# Designing a minibinder against dihydroneopterin aldolase

The target is dihydroneopterin aldolase from Paraburkholderia: MNMIDKNLAARPYLASSGMDMIFIEGFQGDTVIGIDPDELTALQPVRIDLWAGVPHSHACDTDAIADTIDYGKVHEALQLQLVNHRVKLLEALAESIAQMLLADFNAHWVRISIAKPAKFANVKAVGVTIERTIRWP

The starting binder has 91 residues: GYHERVRRARKRLQTNYVEVQRAVEEGERTGDWEAAERAVEALLRFARAFLARMEGSGVDDEENEDAIHNTRVTILHLNKILRKVRARIAQ

Predicted starting complex, target first:
């Protein structure tokens, strides 16, 4: 399965696994990130896409925000992460966001993509994508 | 002590930054940017005074360096927000 086929197939896996997903796509923010000298003290734009899976059924049965991930709170936490993080690498920032979702938002599975759309003038974006679960192989 | 005051100020900086973001979102919805301008300006004054206090403290440990870095980054964000807000008010 190539990258496109893997993405197209992800929804059936989550439904059959008993997980529901929330997502934030196209979050646009600014942060100090990178190792190049011109990146160390200046804001640059980043785009963040995230997906987080939670156990199915409880929120659907109760209609209660406490039984699912509150994407409004996730959005607020992302804004704070961009100000408060102390890392230099995009993968490390993605890891921090993943651990926040797993630990603080009760996510059981996450996918985080972070891109720098302004790093190279002739490139749409460069970035990283990671996936994490609360269960390790 | 000193580190307890730093931790309280960092928490206040974080809390007030959230309020600035909410004020900006309100400005986007309503076109009323004056509350966002006041909030950003107040927080910039606080952040600059806090930074000056930490830089002048003589404390040279990792916690103080972390707080200085975080406050400098917060000031970068607030300056960008203030430019946006003032541009919208001038329109």
């Amino acid at each position: 399965m190539n990258m496109i086929d893997k993405n197209l197939a992800a929804r059936p896996y989550l439904a059959s696994s008993g997980m529901d997903m929330i997502f934030i796509e196209g979050f646009q923010g600014d942060t100090v990130i990178g190792i190049d000298p011109d990146e160390l003290t200046a804001l640059q734009p980043v785009r963040i896409d995230l997906w987080a899976g939670v156990p199915h059924s409880h929120a659907c049965d109760t209609d209660a925000i406490a039984d699912t991930i509150d994407y409004g709170k996730v959005h607020e936490a992302l804004q704070l992460q961009l100000v408060n993080h102390r890392v230099k690498l995009l993968e490390a920032l993605a890891e921090s966001i993943a651990q926040m979702l797993l630990a603080d938002f009760n996510a059981h599975w996450v996918r985080i993509s972070i891109a720098k759309p302004a790093k190279f003038a002739n490139v749409k974006a460069v970035g990283v994508t990671i996936e994490r679960t609360i269960r390790w192989p | 002590g000193y580190h307890e005051r730093v931790r309280r100020a960092r928490k206040r900086l974080q809390t007030n930054y959230v309020e600035v973001q909410r004020a900006v979102e309100e400005g986007e919805r309503t076109g009323d940017w004056e509350a966002a301008e006041r909030a950003v300006e107040a927080l910039l004054r606080f952040a600059r005074a806090f930074l000056a206090r930490m830089e002048g403290s003589g404390v040279d440990d990792e916690e103080n360096e972390d707080a200085i870095h975080n406050t400098r980054v917060t000031i970068l964000h607030l300056n960008k927000i203030l430019r946006k807000v003032r541009a919208r008010i001038a329109q």

The site centres on a target helix bearing H75, E76, Q79, L80, L82, V83 and N84. It also takes in the strand residue D30 and the loop residues V32, T41, L43, H85 and R86. Binder helix 1 lies against target E76, Q79, L80 and V83, while binder helix 3 meets target D30, V32, L43, V83, N84 and R86.

All structures and binding effects here are inferred by computation, not observed. Each design is made from the best sequence so far, called the parent sequence, and compared with it.

## 1. R22V

Introduce R22V and what you get is no real shift in predicted binding. On helix 1, R22 forms a salt bridge with target E76. The short, uncharged valine finds no lasting contact, and binder Q14 also comes away from target L80. The salt bridge seems to contribute little, as is common for charge pairs that compete with water. The parent sequence keeps R22.

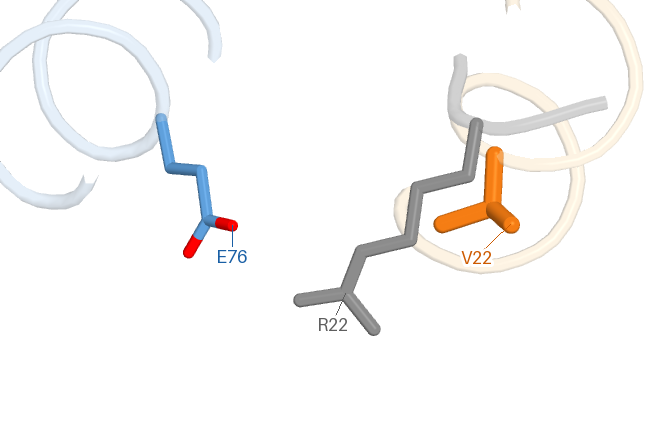
R22V beside target E76, with the old side chain in gray, the new one in orange and the target in blue. These views use one predicted model apiece and draw its polar contacts as dashes; the text counts only contacts that most of the models share.

## 2. T74D

If T74D is made, the binder is predicted to bind far worse. T74, on helix 3, only grazes target V83, yet with aspartate there the binder cannot be placed reliably on the target. A plausible reason is the cost of stripping water from a charged group beside a hydrophobic side chain. T74 stays.

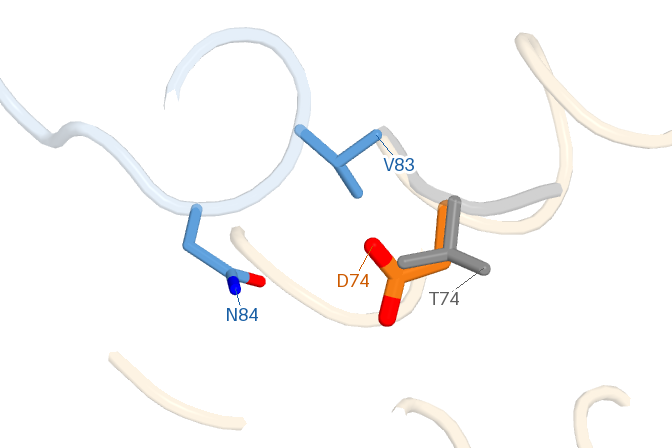
T74D laid onto the pose of the parent sequence, with target V83 and N84.

## 3. H69R + K80R

Here H69R + K80R lowers predicted binding. Both positions are on helix 3. H69 rests against target R86, whereas R69 hydrogen-bonds to the backbone of target H85 and brings its positive charge close to R86. R80 preserves the lysine's salt bridge with target D30 and its packing against D30 and L43, and binder T74 settles onto target V83.

Repulsion from R86 is the likeliest cause, although neither mutation is tested alone. Both are dropped.

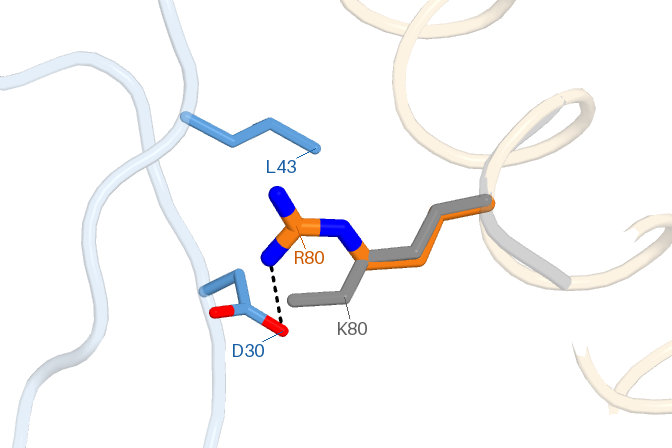
K80R with target D30 and L43.

## 4. L76T

What happens to predicted binding with L76T is that it stays put. The smaller, more polar threonine still lies against target L43, so this helix 3 contact apparently does not require leucine.

Elsewhere, binder E25 and H69 gain hydrogen bonds to target Q79 and R86 respectively, while binder D66, V73 and H77 lose their respective packing against target R86, V32 and D30. These shifts may offset one another. L76 is retained.

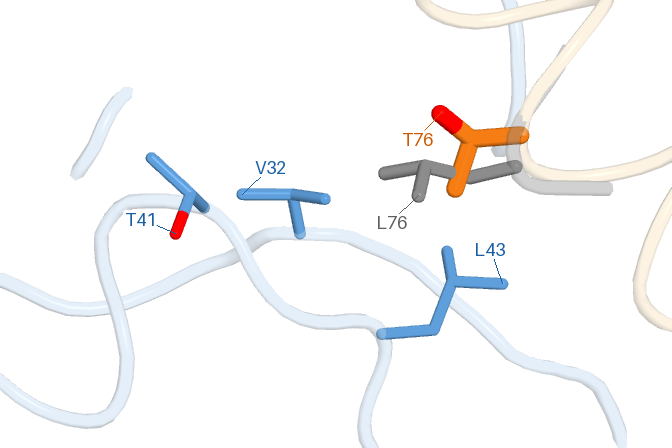
L76T with target V32, T41 and L43.

## 5. V18L

The binder with V18L is a stronger predicted hit than the parent sequence. On helix 1, V18 sits against target E76 and L80. Leucine keeps both partners and reaches Q79 as well. Its extra carbon probably fills the space between the helices more completely, since even polar residues such as glutamate and glutamine offer nonpolar stems to pack against. V18L is carried forward.

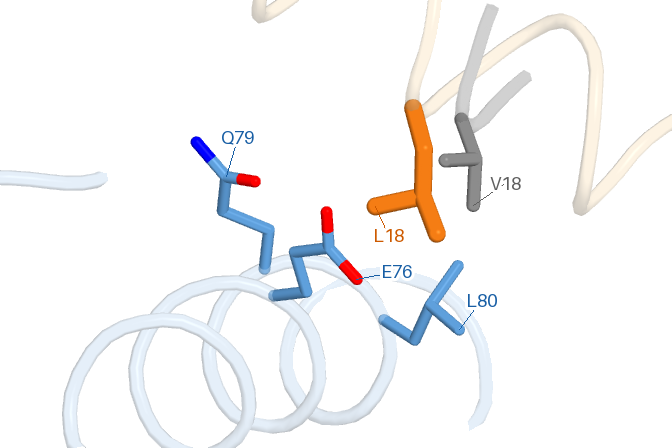
V18L with target E76, Q79 and L80.

## 6. Q14H + H77Y

Introduce Q14H + H77Y and you get a steep decline in predicted binding. In the parent sequence, Q14 on helix 1 touches target L80, and H77 on helix 3 fits among target D30, L43 and V83. The mutant yields no dependable model of the complex, so there are no new contacts to read. The larger tyrosine ring may crowd its neighbours, but H14 could also be responsible. Neither mutation is kept.

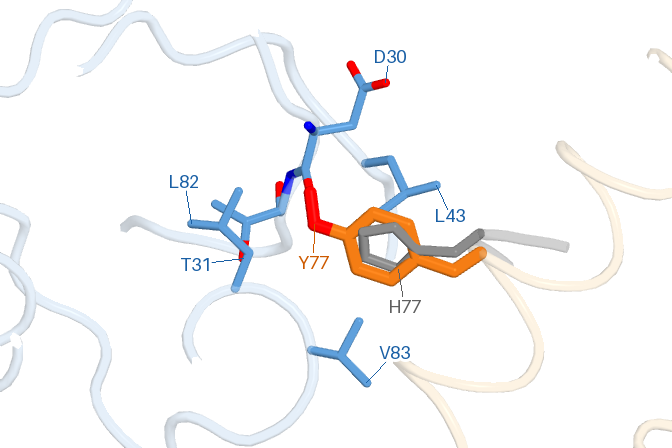
H77Y with target D30, T31, L43, L82 and V83.

## 7. Q14A + N70I

If Q14A + N70I is made, the binder is expected to bind better. A14 maintains the contact with target L80 using only a methyl group. On helix 3, N70 hydrogen-bonds to target N84 and the backbone of V83, and isoleucine exchanges those bonds for packing against N84.

Interface hydrogen bonds largely replace bonds to water, so a nonpolar contact can be worth more. That may apply here, though the gain cannot be assigned to either mutation alone. Both join V18L in the parent sequence.

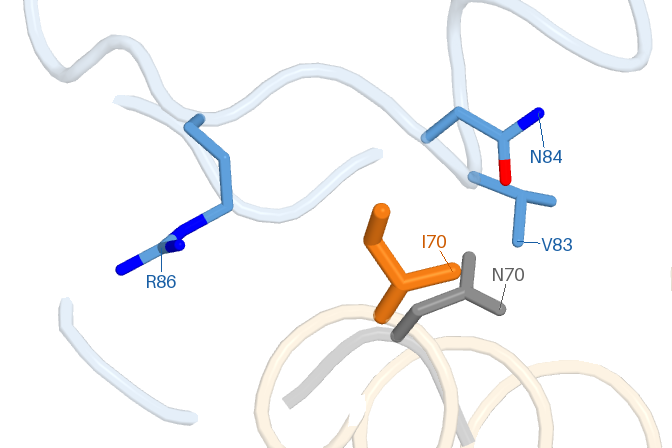
N70I with target V83, N84 and R86.

## 8. L18V + E25F

Here L18V + E25F lowers computed binding. Back as valine, position 18 holds on to target L80 but loses E76 and Q79. Farther along helix 1, E25 skims target H75 and Q79, and phenylalanine finds no stable partner. Binder Q21 gains a hydrogen bond to target Q79.

Given design 5, the lost leucine packing is the natural explanation, although F25 may contribute. The parent sequence is unchanged.

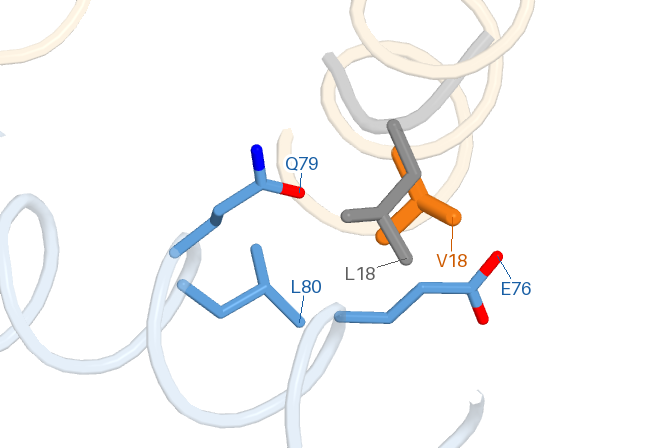
L18V with target E76, Q79 and L80.

## 9. Q21L

With Q21L, predicted binding stays about where it is. Glutamine and leucine at this helix 1 position both lean on target Q79. They are similar in size, and making the same contact with a more hydrophobic group seems to add nothing. Q21 remains.

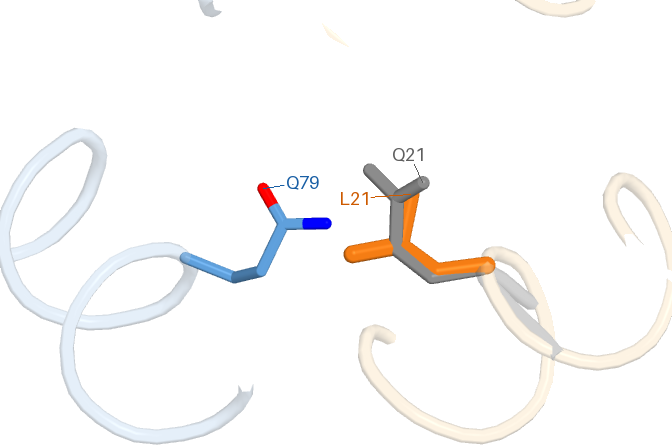
Q21L with target Q79.

## 10. D66W + H77R

The binder with D66W + H77R is a far weaker predicted hit than the parent sequence. On helix 3, tryptophan replaces the salt bridge from D66 to target R86 with packing. H77, which in this parent sequence hydrogen-bonds to the backbone of target D30, also contacts L43 and V83. Arginine forms a salt bridge with D30 and keeps V83, but both it and binder K80 lose touch with target L43.

The long, charged arginine may disturb the fit around L43, or the tryptophan may be costly. The pair does not separate these possibilities, and it is discarded.

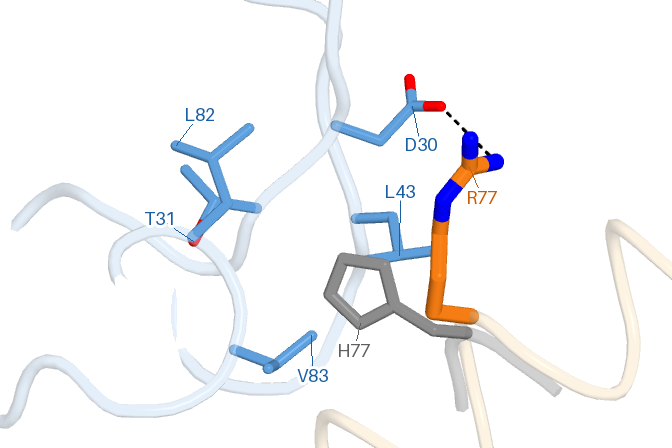
H77R with target D30, T31, L43, L82 and V83.

## 11. E25D

Introduce E25D and you get no appreciable shift in modelled binding. E25 makes only glancing contact with target H75 and Q79. Aspartate has the same charge on a shorter side chain and makes no persistent contact, which suggests there is little to lose at this edge of the site. The mutation is not kept.

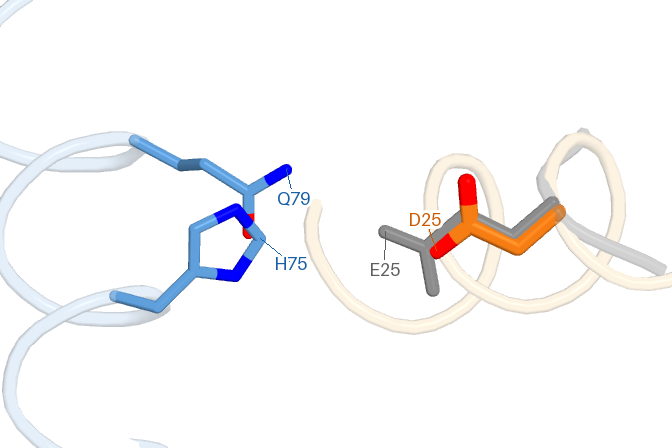
E25D with target H75 and Q79.

## 12. E25N + E65L

If E25N + E65L is made, the binder is predicted to bind about equally well. E25 brushes target H75 and Q79, and E65 on helix 3 brushes target R86. Neither replacement engages the target consistently, although binder Q21 gains a hydrogen bond to Q79. Both negative charges appear dispensable, but the parent sequence stays as it is.

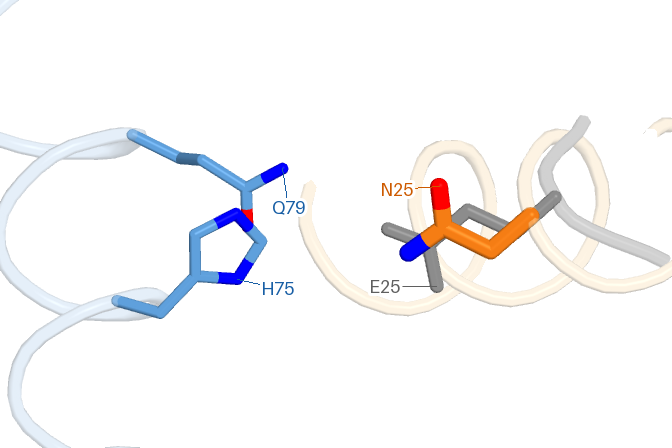
E25N with target H75 and Q79.

## 13. R22Q

Here R22Q keeps predicted binding steady. The salt bridge with target E76 gives way to a faint contact from neutral glutamine. This agrees with design 1: whether the replacement is nonpolar or polar, removing this charge pair has little computed cost. R22 is left in place.

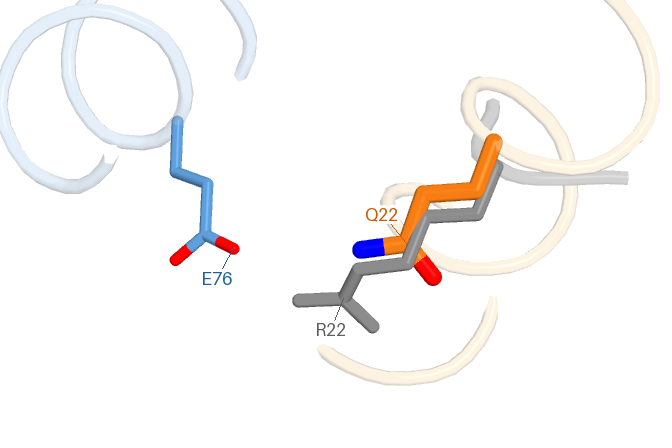
R22Q with target E76.

## 14. H77A

What happens to predicted binding with H77A is that it goes up. Histidine hydrogen-bonds to the backbone of target D30 and presses against L43 and V83. Alanine loses the bond and scarcely reaches those side chains, so the contacts alone do not explain the gain.

Perhaps a bulky polar group fits awkwardly here, or alanine's strong helical preference steadies helix 3. A preference for small size would also fit the tyrosine and arginine designs, though each includes a second mutation. H77A enters the parent sequence.

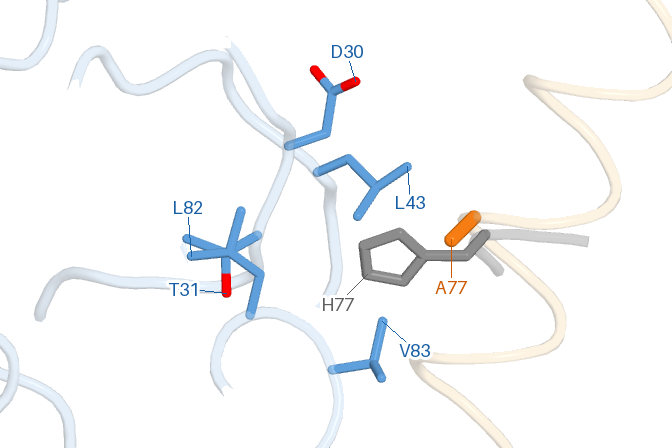
H77A with target D30, T31, L43, L82 and V83.

## 15. E65L

The binder with E65L is predicted to be a hit comparable to the parent sequence. Glutamate and leucine both make only marginal contact with target R86. Tested alone, the mutation supports the inference from design 12 that this charge matters little. E65 is retained.

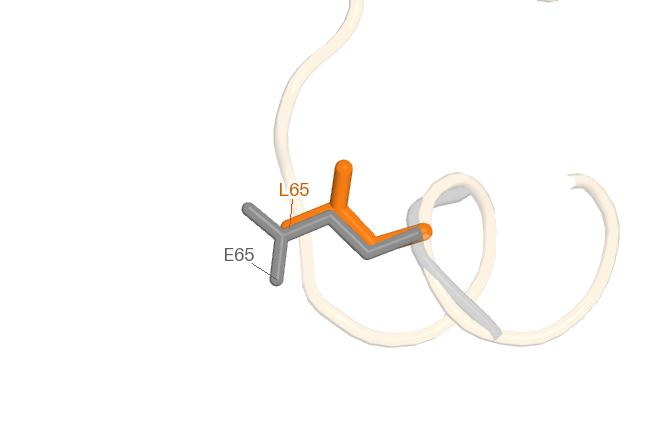
E65L, with no target residue near enough to be drawn.

## 16. E65K

Introduce E65K and what you get is essentially no shift in computed binding. Despite its opposite charge, lysine grazes target R86 just as glutamate does. Position 65 is probably too far from that arginine for attraction or repulsion to count for much. The parent sequence keeps E65.

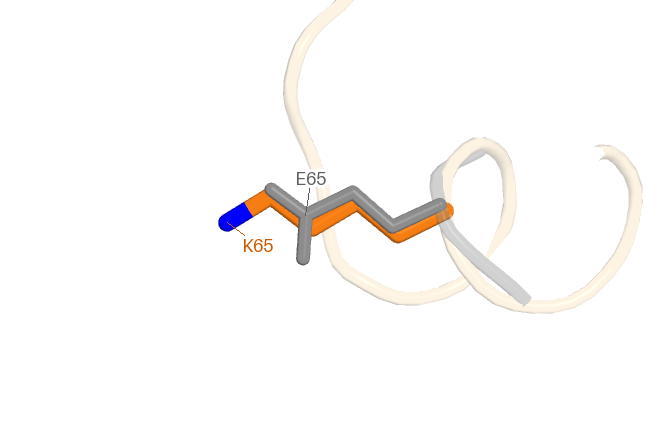
E65K, with no target residue within drawing range.

## 17. D66S

If D66S is made, the binder is expected to bind about as well as before. The salt bridge with target R86 becomes a hydrogen bond from serine. A small polar partner for the arginine seems sufficient, with or without a negative charge. D66 stays.

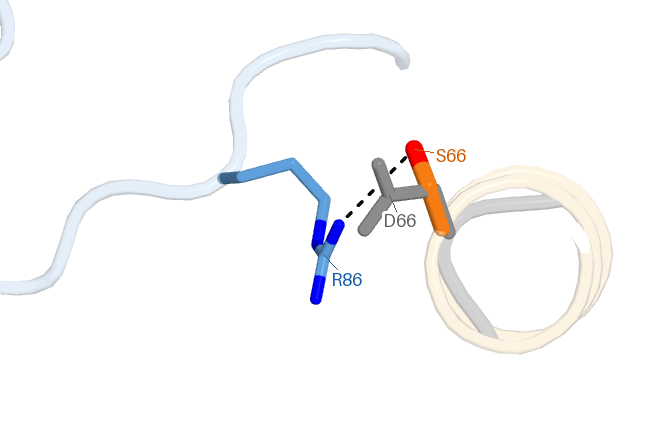
D66S with target R86.

## 18. A14N

Here A14N leaves modelled binding about level. Asparagine preserves alanine's contact with target L80 and adds a hydrogen bond to target N84. The new bond may only repay the cost of removing water from the amide groups. A14 is kept.

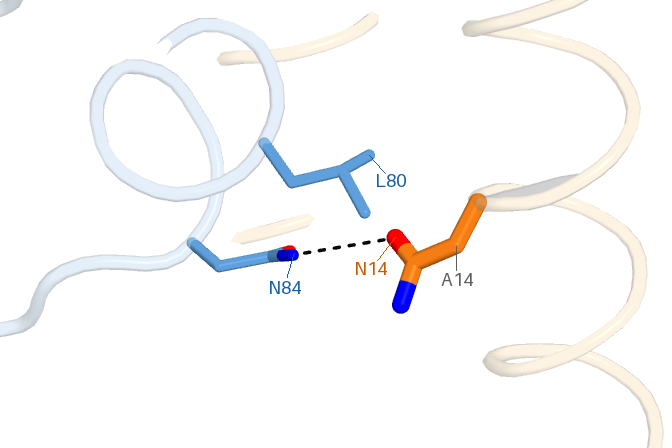
A14N with target L80 and N84.

## 19. I70K

What happens to predicted binding with I70K is that it hardly moves. Lysine lies against target N84, as isoleucine does, and extends to R86, while binder R10 gains a hydrogen bond to target N84. Lysine's hydrocarbon stem may stand in for isoleucine, with the added contacts perhaps offset by placing a positive charge near R86. I70 remains.

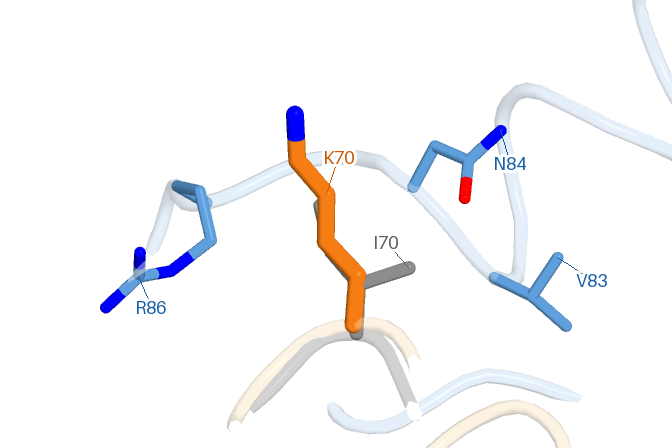
I70K with target V83, N84 and R86.

## What this target wants from a binder

The best design carries Q14A + V18L + N70I + H77A. It is predicted to bind far better than the starting binder, and its interface is modelled with confidence.

Its sequence is: GYHERVRRARKRLATNYLEVQRAVEEGERTGDWEAAERAVEALLRFARAFLARMEGSGVDDEENEDAIHITRVTILALNKILRKVRARIAQ

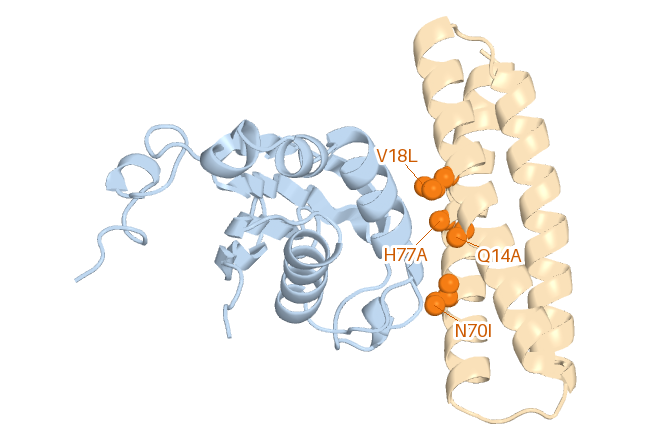
The final complex, with the target in pale blue, the binder in pale orange and the side chains that differ from the start as orange spheres.

On binder helix 1, the predictions favor close packing along the target helix. Leucine is preferred to valine at position 18, where it spans target E76, Q79 and L80. Position 14 meets target L80 with either alanine or asparagine, and position 21 meets Q79 with glutamine or leucine. Binder Y17 covers target V83, although no mutation tests it.

On helix 3, they favor a small alanine at position 77 and a side chain at 70 that packs against target N84, either isoleucine or lysine, with the caveat that the gain from N70I is shared with Q14A. Binder V73, also untested, and L76 cover the hydrophobic target residues V32, V83 and L43, and threonine is tolerated at 76. Binder K80 supplies a positive partner for target D30, while target R86 is met by H69 and by aspartate or serine at 66. The charges at binder positions 22, 25 and 65 appear to matter little.

The clearest thing to avoid, by these predictions, is aspartate at binder position 74, beside target V83. Bulky residues at 77 and arginine at 69, close to target R86, also look unfavorable, though that evidence comes from paired mutations. Overall, the predictions favor side chains that fit the available space over additional hydrogen bonds or salt bridges.